The starting design was a 71-residue minibinder that laid two helices against a YkgJ family cysteine cluster protein from Thermodesulfobacteriota.

Target sequence: MSFDTTKLPFLNFRNEKQFNDQIQELKKYFRRNENALIEVFKRGDELKEIFIEMDPMLQELTQKICPYCGNVCCANRHGLPEFADIVAFLAMKEEPPTYKLNVDLRAICQFLSNNGCILPRYRRPYRCTWYFCEPMLLEVDIGPIKRYKEFLRLVKALAQKRGELLQAFYQIYKEYK

Starting binder sequence: MEEERRRRIFRRMLELFPVIMKIMLQELSVDVRQFDDGGSPDERDDVLEFLLMFIRQARHYLRRFFRFVRR

A model of the two together, with the target as the first chain:
């Protein structure tokens, strides 16, 4: 089941103060409504476990492929969050990263180091985990059957759990003024 | 033996790619609207490029399948 994230606010990437204020307002909302958001936190715990389970497999694939790739997909545009990502971070009881907005969106992502992304997988935008470039998809397709089945299972679980989390959040949040 | 391996790989692609494409299509509208500030061509090109990458990969696997079937 999918949730239409266009029902949620959009983050203001043109004004860093307003962007940070939006994040702070959402943090305050989570604190003030902790009891109402119990189901959201439960879904957050489940989502975090999925990210943790996926990470070793995705790290293995990216380490094999990305050093030899001429097309860098870790760009600032992809590393910037949507509102739903901040919801997910807070539901997982994680502090959202501090983002620099005064950056070239096509340049190498501000979180990419020589050793890969400095963020744990559950603190990255959702797209950084569901997006798979053609070389990576090929590697999954031609690789061991066990890895393929695990990859497929975890991608489906990720999408389902994120949808459940956002739906639960929206049911409470839509009454917010 | 190579033909059976190619058929197995193609079946994986047919199973996996729709899942990834569904996620991407569900997220595309938010990504476009979040960065659409009234006409930045660079941001629209970035969204289109992601979609085209998935479309090119699907075309690539379908062409491999048709070549396999004809043999």
């Amino acid at each position: 089941m999918s949730f239409d994230t266009t029902k949620l606010p959009f983050l203001n990437f043109r004004n860093e103060k307003q962007f940070n204020d939006q994040i702070q307002e959402l943090k305050k909302y989570f604190r003030r409504n902790e009891n109402a958001l119990i189901e959201v936190f439960k879904r957050g715990d489940e989502l975090k476990e999925i990210f943790i389970e996926m990470d070793p497999m995705l790290q293995e694939l990216t380490q094999k492929i990305c050093p030899y790739c001429g097309n860098v997909c870790c760009a600032n545009r992809h590393g910037l969050p949507e509102f739903a990502d901040i919801v997910a971070f807070l539901a997982m009881k994680e502090e959202p990263p501090t983002y620099k907005l005064n950056v070239d969106l096509r340049a190498i992502c501000q979180f990419l180091s020589n050793n890969g992304c400095i963020l744990p997988r559950y603190r990255r935008p959702y797209r950084c985990t569901w997006y798979f470039c053609e070389p990576m998809l090929l590697e999954v397709d031609i690789g061991p059957i066990k890895r393929y089945k695990e990859f497929l299972r975890l991608v489906k679980a990720l999408a389902q759990k994120r949808g459940e989390l956002l739906q639960a959040f929206y049911q409470i949040y839509k009454e917010y003024k | 033996m190579e033909e059976e391996r190619r058929r197995r790989i193609f079946r994986r692609m047919l199973e996996l790619f729709p899942v990834i494409m569904k996620i991407m299509l569900q997220e595309l509208s938010v990504d476009v609207r979040q960065f659409d500030d009234g006409g930045s061509p660079d941001e629209r090109d970035d969204v289109l490029e992601f979609l085209l990458m998935f479309i090119r990969q699907a075309r690539h696997y379908l062409r491999r399948f048709f070549r396999f079937v004809r043999r």

Helix 1 supplied most of the interface. Its R12 hydrogen-bonded to the target backbone around D141, while its I23, M24 and E27 gathered around target W130. From helix 2, D46 formed salt bridges with target R77 and R106, and M53 rested against target Y131. All structures and outcomes described here were computed rather than measured. Each variant was compared with its parent, the best design up to that point, and every mutation refers to the binder.

## Variant 1: I23A/R33M/F35L

I23A/R33M/F35L was predicted to diminish binding greatly. In the parent, binder I23 lay against target Y126, W130 and A159, binder R33 against target F10, and binder F35 among target F13, R77, L80 and L105. The variant could not be placed reliably, so its contacts were unknown. Smaller side chains at positions 23 and 35 may have left nonpolar surface uncovered, but no single mutation could be blamed.

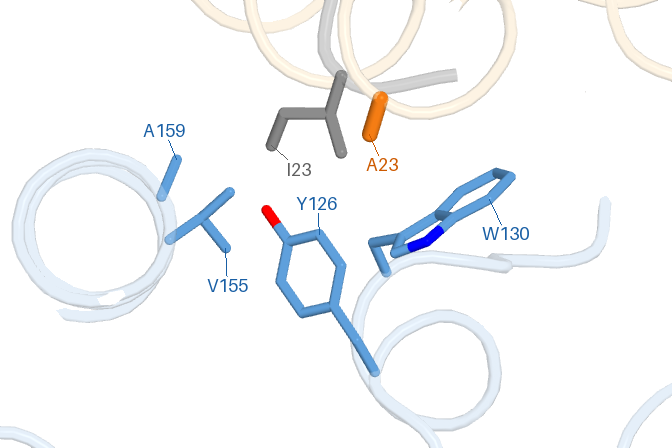
I23A beside target Y126, W130 and A159, with the old side chain gray, the new one orange and target residues blue. These views use one predicted model apiece and draw its polar contacts as dashes; the text goes by what most predictions agree on, which may be fewer bonds.

## Variant 2: L16M/I20L/V30Y/F54Y

L16M/I20L/V30Y/F54Y was expected to enhance affinity, and this variant became the parent. Binder M16 kept the leucine's contact with target F151 and also reached Y148 and L152. Where the valine had touched target T5 and E82, binder Y30 met L8, F10 and E82 and hydrogen-bonded to the backbone of P9.

Binder Y54 settled against target W130, whereas the phenylalanine had lacked a steady partner. I20L exchanged contact with target F132 for only glancing ones. Broader nonpolar coverage and the new hydrogen bond plausibly explained the gain, though their shares could not be separated.

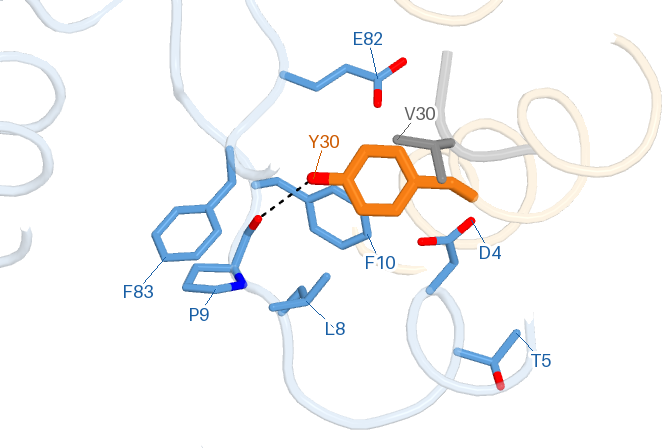
V30Y among target T5, L8, P9, F10 and E82.

## Variant 3: M53E

The single mutation M53E was expected to reduce affinity. The methionine, on helix 2, had nestled against target H78, R127 and Y131. Glutamate formed a salt bridge with target R77 and a hydrogen bond with Y131, but left H78 and R127, and binder E49 lost its own bridge to target R77. The new polar bonds probably did not repay the lost packing and the cost of stripping water from a carboxylate.

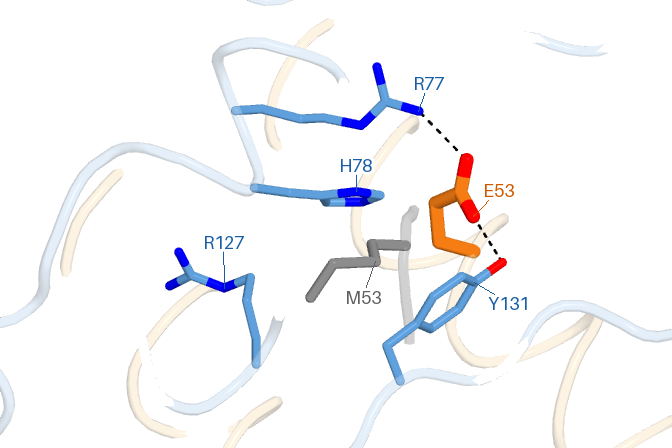
M53E near target R77, H78, R127 and Y131.

## Variant 4: I9K/E15A/Y30H/E43K

Diminished binding was predicted for I9K/E15A/Y30H/E43K. I9K gave up contact with target I142, and E15A removed a hydrogen bond to target Y148. Binder H30 still touched target F10 and E82 but lacked the tyrosine's contact with L8 and its bond to P9. E43K replaced a hydrogen bond to target N12 with a positive charge close to target R14. Any of these changes could have contributed.

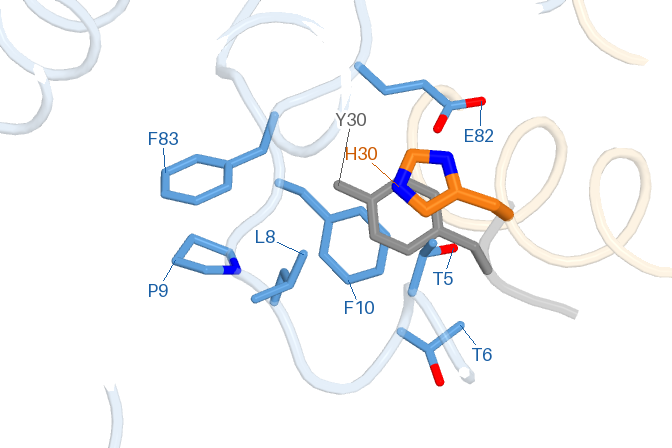
Y30H with target T5, L8, P9, F10 and E82.

## Variant 5: R64M

R64M was predicted to boost binding and was carried forward. Near the end of helix 2, the arginine had touched only target L138. Methionine spread across target L137, L138 and D141, and binder F68 also came to rest on that same L138. This leucine-rich patch apparently suited an uncharged, flexible side chain better than one ending in a guanidinium group.

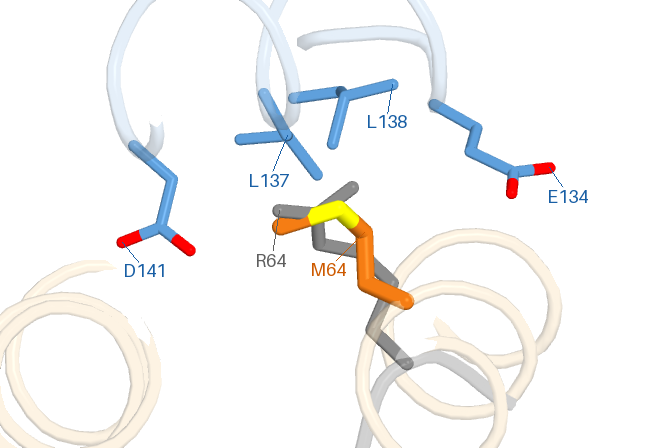
R64M beside target E134, L137, L138 and D141.

## Variant 6: E49D

With E49D, affinity was expected to fall. The glutamate on helix 2 had formed salt bridges with target R77 and R106 while lying along L105 and R106. Aspartate, one methylene shorter, kept both bridges but leaned on R77 instead. Farther away, binder R33 lost its hydrogen bonds to the backbone of target T6 and L8. Preserving the charge was seemingly not enough to offset these rearrangements.

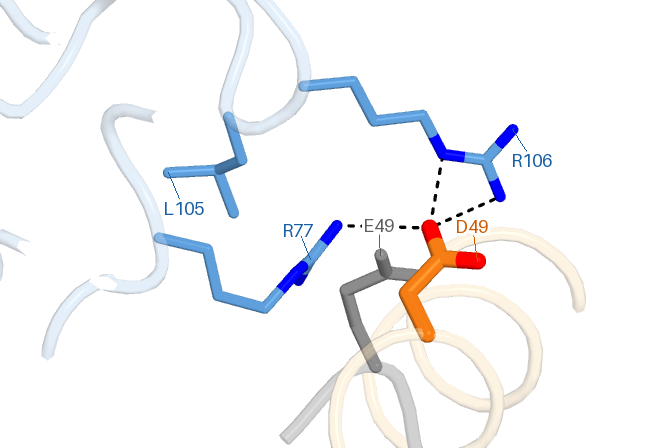
E49D near target R77, L105 and R106.

## Variant 7: E15I/Q34R/E49D/Q57V

The combination E15I/Q34R/E49D/Q57V was predicted to boost binding and gave the next parent. E15I traded a hydrogen bond to target Y148 for nonpolar contact with L152. Binder R34 stayed against target F10 and added a salt bridge to E82 and a hydrogen bond to the L11 backbone, despite approaching the positive R77. Q57V gave up a bond to the backbone of target F132, kept Y131 and gained L137.

Binder D49 retained only the bridge to target R106. Because E49D alone had been unfavorable, the other mutations probably supplied the benefit.

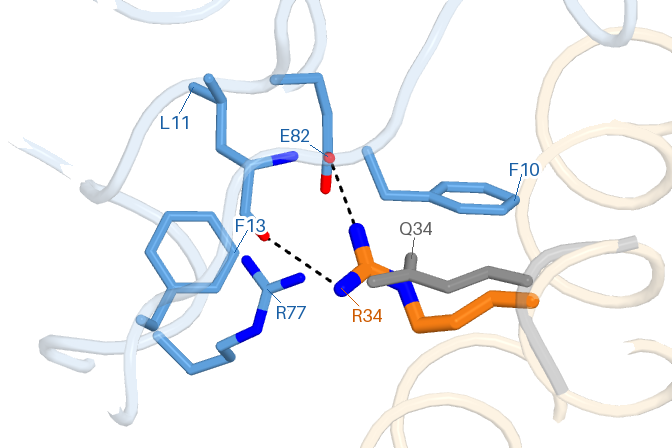
Q34R among target F10, L11, R77 and E82.

## Variant 8: D31S

D31S left predicted binding essentially unchanged, and the parent was retained. The aspartate on helix 1 had sat near the like charge of target E82, whereas serine found no lasting partner. Elsewhere, binder D49 gained a hydrogen bond to target H78, and binder Y30 lost touch with target L8. Either the repulsion was mild or these changes cancelled.

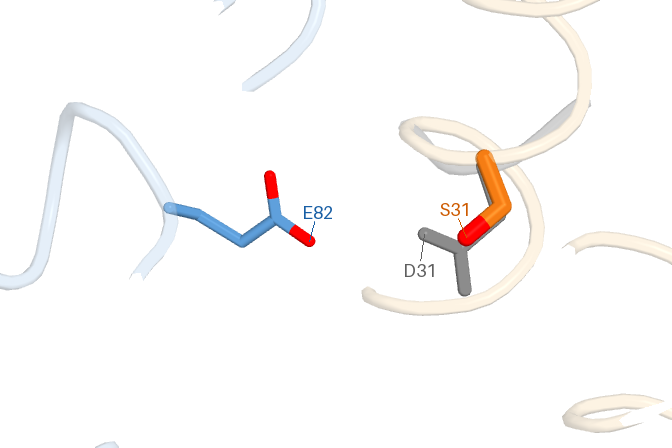
D31S next to target E82.

## Variant 9: E3P/R8I/D45E

Enhanced affinity was expected from E3P/R8I/D45E, and all three mutations were kept. Binder D45 had only grazed target R106, but the longer glutamate formed a salt bridge with it. Binder positions 3 and 8 made no steady contact before or after, although nearby R5 gained a hydrogen bond to the backbone of target I142. The bridge offered the most direct explanation, but an indirect effect from the start of helix 1 remained possible.

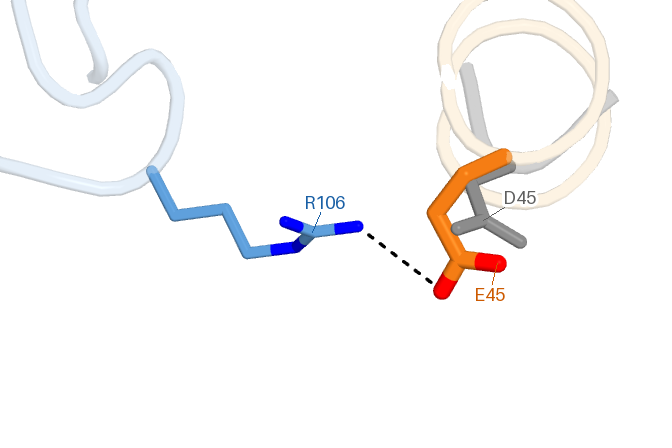
D45E beside target R106.

## Variant 10: M13S/Y54W/R56H/Y61Q

M13S/Y54W/R56H/Y61Q was expected to reduce affinity sharply. Binder Y54 had rested on target W130, and binder Y61 had touched target L137 while hydrogen-bonding to D141. Neither replacement held a steady contact. M13S loosened the contact with target D141, and binder position 56 remained peripheral. Losing the helix 2 tyrosines was a likely cause, although neither was changed alone.

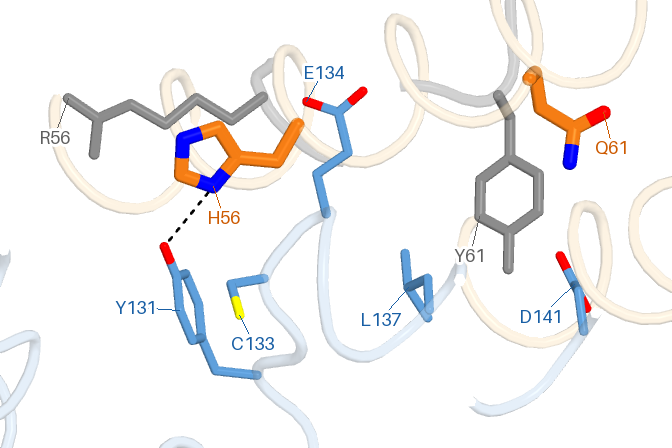
R56H and Y61Q near target Y131, E134, L137 and D141.

## Variant 11: M53F

On its own, M53F was predicted to diminish binding greatly. Phenylalanine kept the methionine's contacts with target H78 and Y131 and added W130, so its own contacts did not explain the result. Farther along helix 2, however, V57 lost target L137 and H60 lost target L138. The rigid ring may have disturbed the seating of the helix.

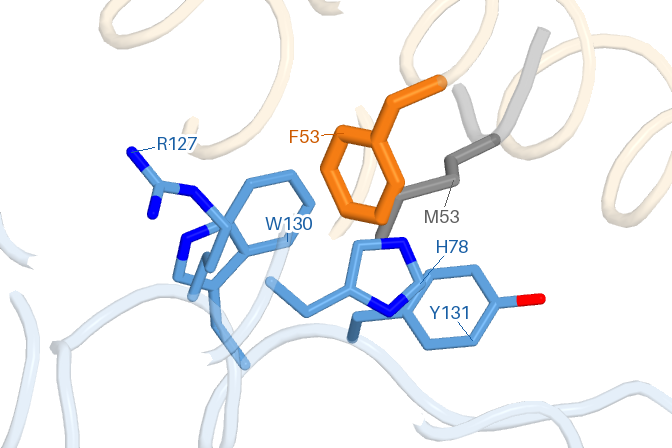
M53F among target H78, R127, W130 and Y131.

## Variant 12: Q26N

Q26N made no appreciable difference to expected affinity and was not adopted. The glutamine on helix 1 had hydrogen-bonded to target S2, while the shorter asparagine merely brushed S2, F3 and T5. That bond, at the tip of the target chain, was probably worth little, as is common where water can substitute.

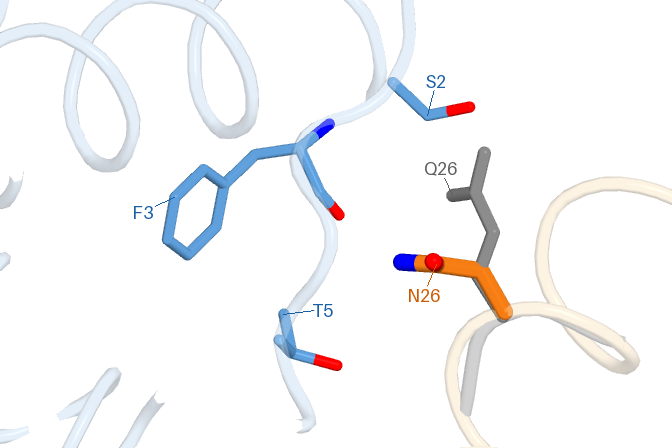
Q26N beside target S2, F3 and T5.

## Variant 13: R12Y/I23D/Y30N/V57Y

A large loss of binding was predicted for R12Y/I23D/Y30N/V57Y. Binder Y12 lay against target Y148 and L152 but lacked the arginine's hydrogen bonds to the backbone of D141 and G143. I23D hydrogen-bonded to target Y126 while abandoning W130 and A159, and Y30N kept only target E82.

V57Y added bonds to the backbone of target W130 and F132, and the binder as a whole shifted. Weakening several anchors along helix 1 presumably outweighed the new polar contacts.

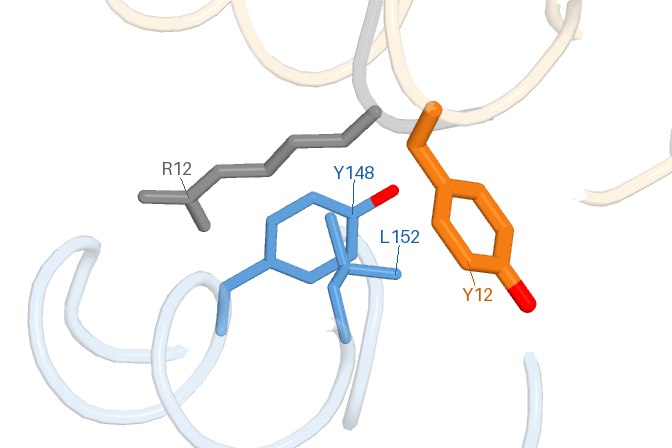
R12Y near target Y148 and L152, with the old binder laid onto the new pose.

## Variant 14: V19I/K22G/M53F

V19I/K22G/M53F was expected to reduce affinity severely. V19I preserved the contact with target K156. K22G removed only a faint contact with target S2, although glycine can also destabilize a helix. Binder F53 again met target H78, W130 and Y131. Since M53F alone had caused a large predicted loss, it may have accounted for much of this one.

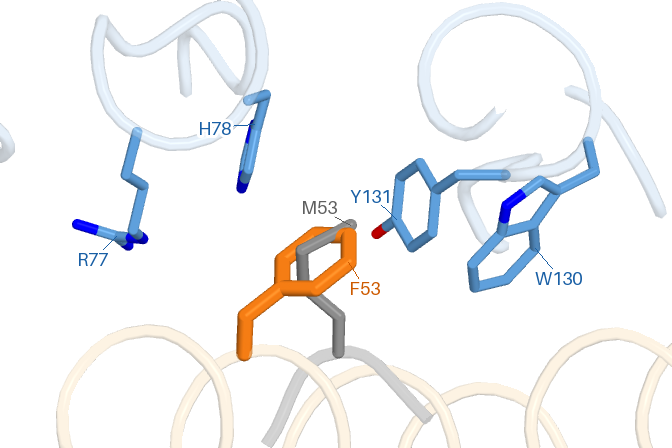
M53F with target R77, H78, W130 and Y131.

## Variant 15: R12M/I15L/E43D/D49L

R12M/I15L/E43D/D49L was predicted to diminish binding. Binder M12 touched target Y148 and K149 but could not replace the arginine's bonds to the backbone of D141 and G143. The other changes looked milder: I15L kept target L152, E43D gained a salt bridge to target R14, and D49L, at a position by then without steady contact, skimmed target R106. The loss of binder R12 was the likeliest cause, though it was not isolated.

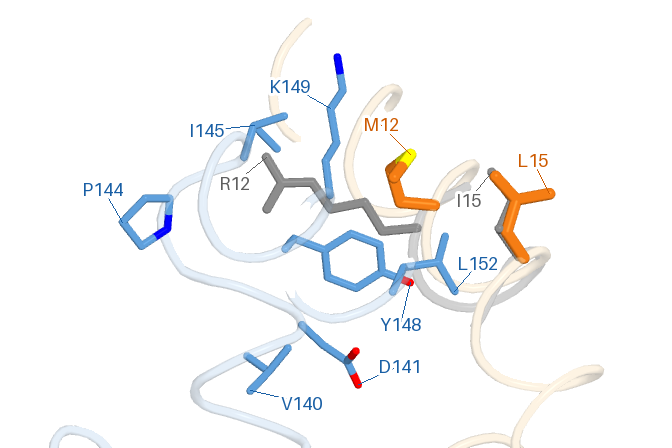
R12M and I15L beside target D141, I145, Y148, K149 and L152.

## The resulting design

Variant 9 was the best design overall and was predicted to bind far better than the start. It carried E3P/R8I/E15I/L16M/I20L/V30Y/Q34R/D45E/E49D/F54Y/Q57V/R64M.

Final binder sequence: MEPERRRIIFRRMLIMFPVLMKIMLQELSYDVRRFDDGGSPDEREDVLDFLLMYIRVARHYLRMFFRFVRR

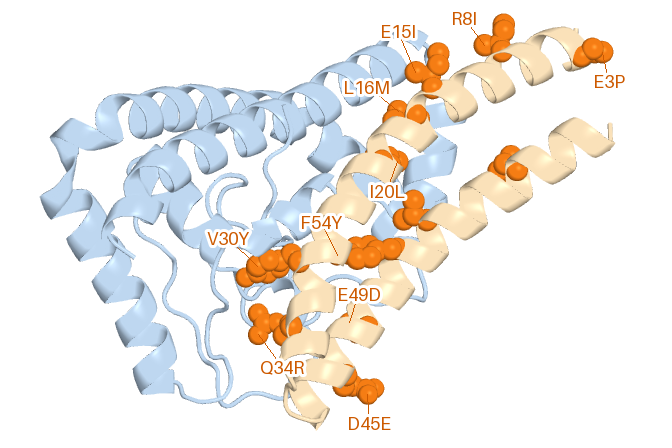
The final complex, with the target pale blue, the binder pale orange and side chains that differ from the start as orange spheres.

On helix 1, the predictions favored nonpolar side chains flanked by hydrogen-bonding anchors. Arginine at 12 engaged the backbone of target D141 and G143, isoleucine at 15 and methionine at 16 covered the surface around target L152, and isoleucine at 23 met target Y126 and W130. Tyrosine at 30 and arginine at 34 addressed target F10 and E82.

On helix 2, they favored acids at 45 and 46 facing target R106 and R77, flexible methionine at 53, tyrosines at 54 and 61, and valine at 57. Methionine was preferred to arginine at 64, although it was not among the steady contacts of the final model. The preferences at 53 and 64 rested on single mutations, while the rest were inferred from combinations or contacts.

The predictions disfavored glutamate or phenylalanine at binder position 53, even though each made new contacts, and the shortening of binder E49 on its own. They also ran against combinations that removed binder R12, put a small or charged residue at 23, or replaced the interface tyrosines.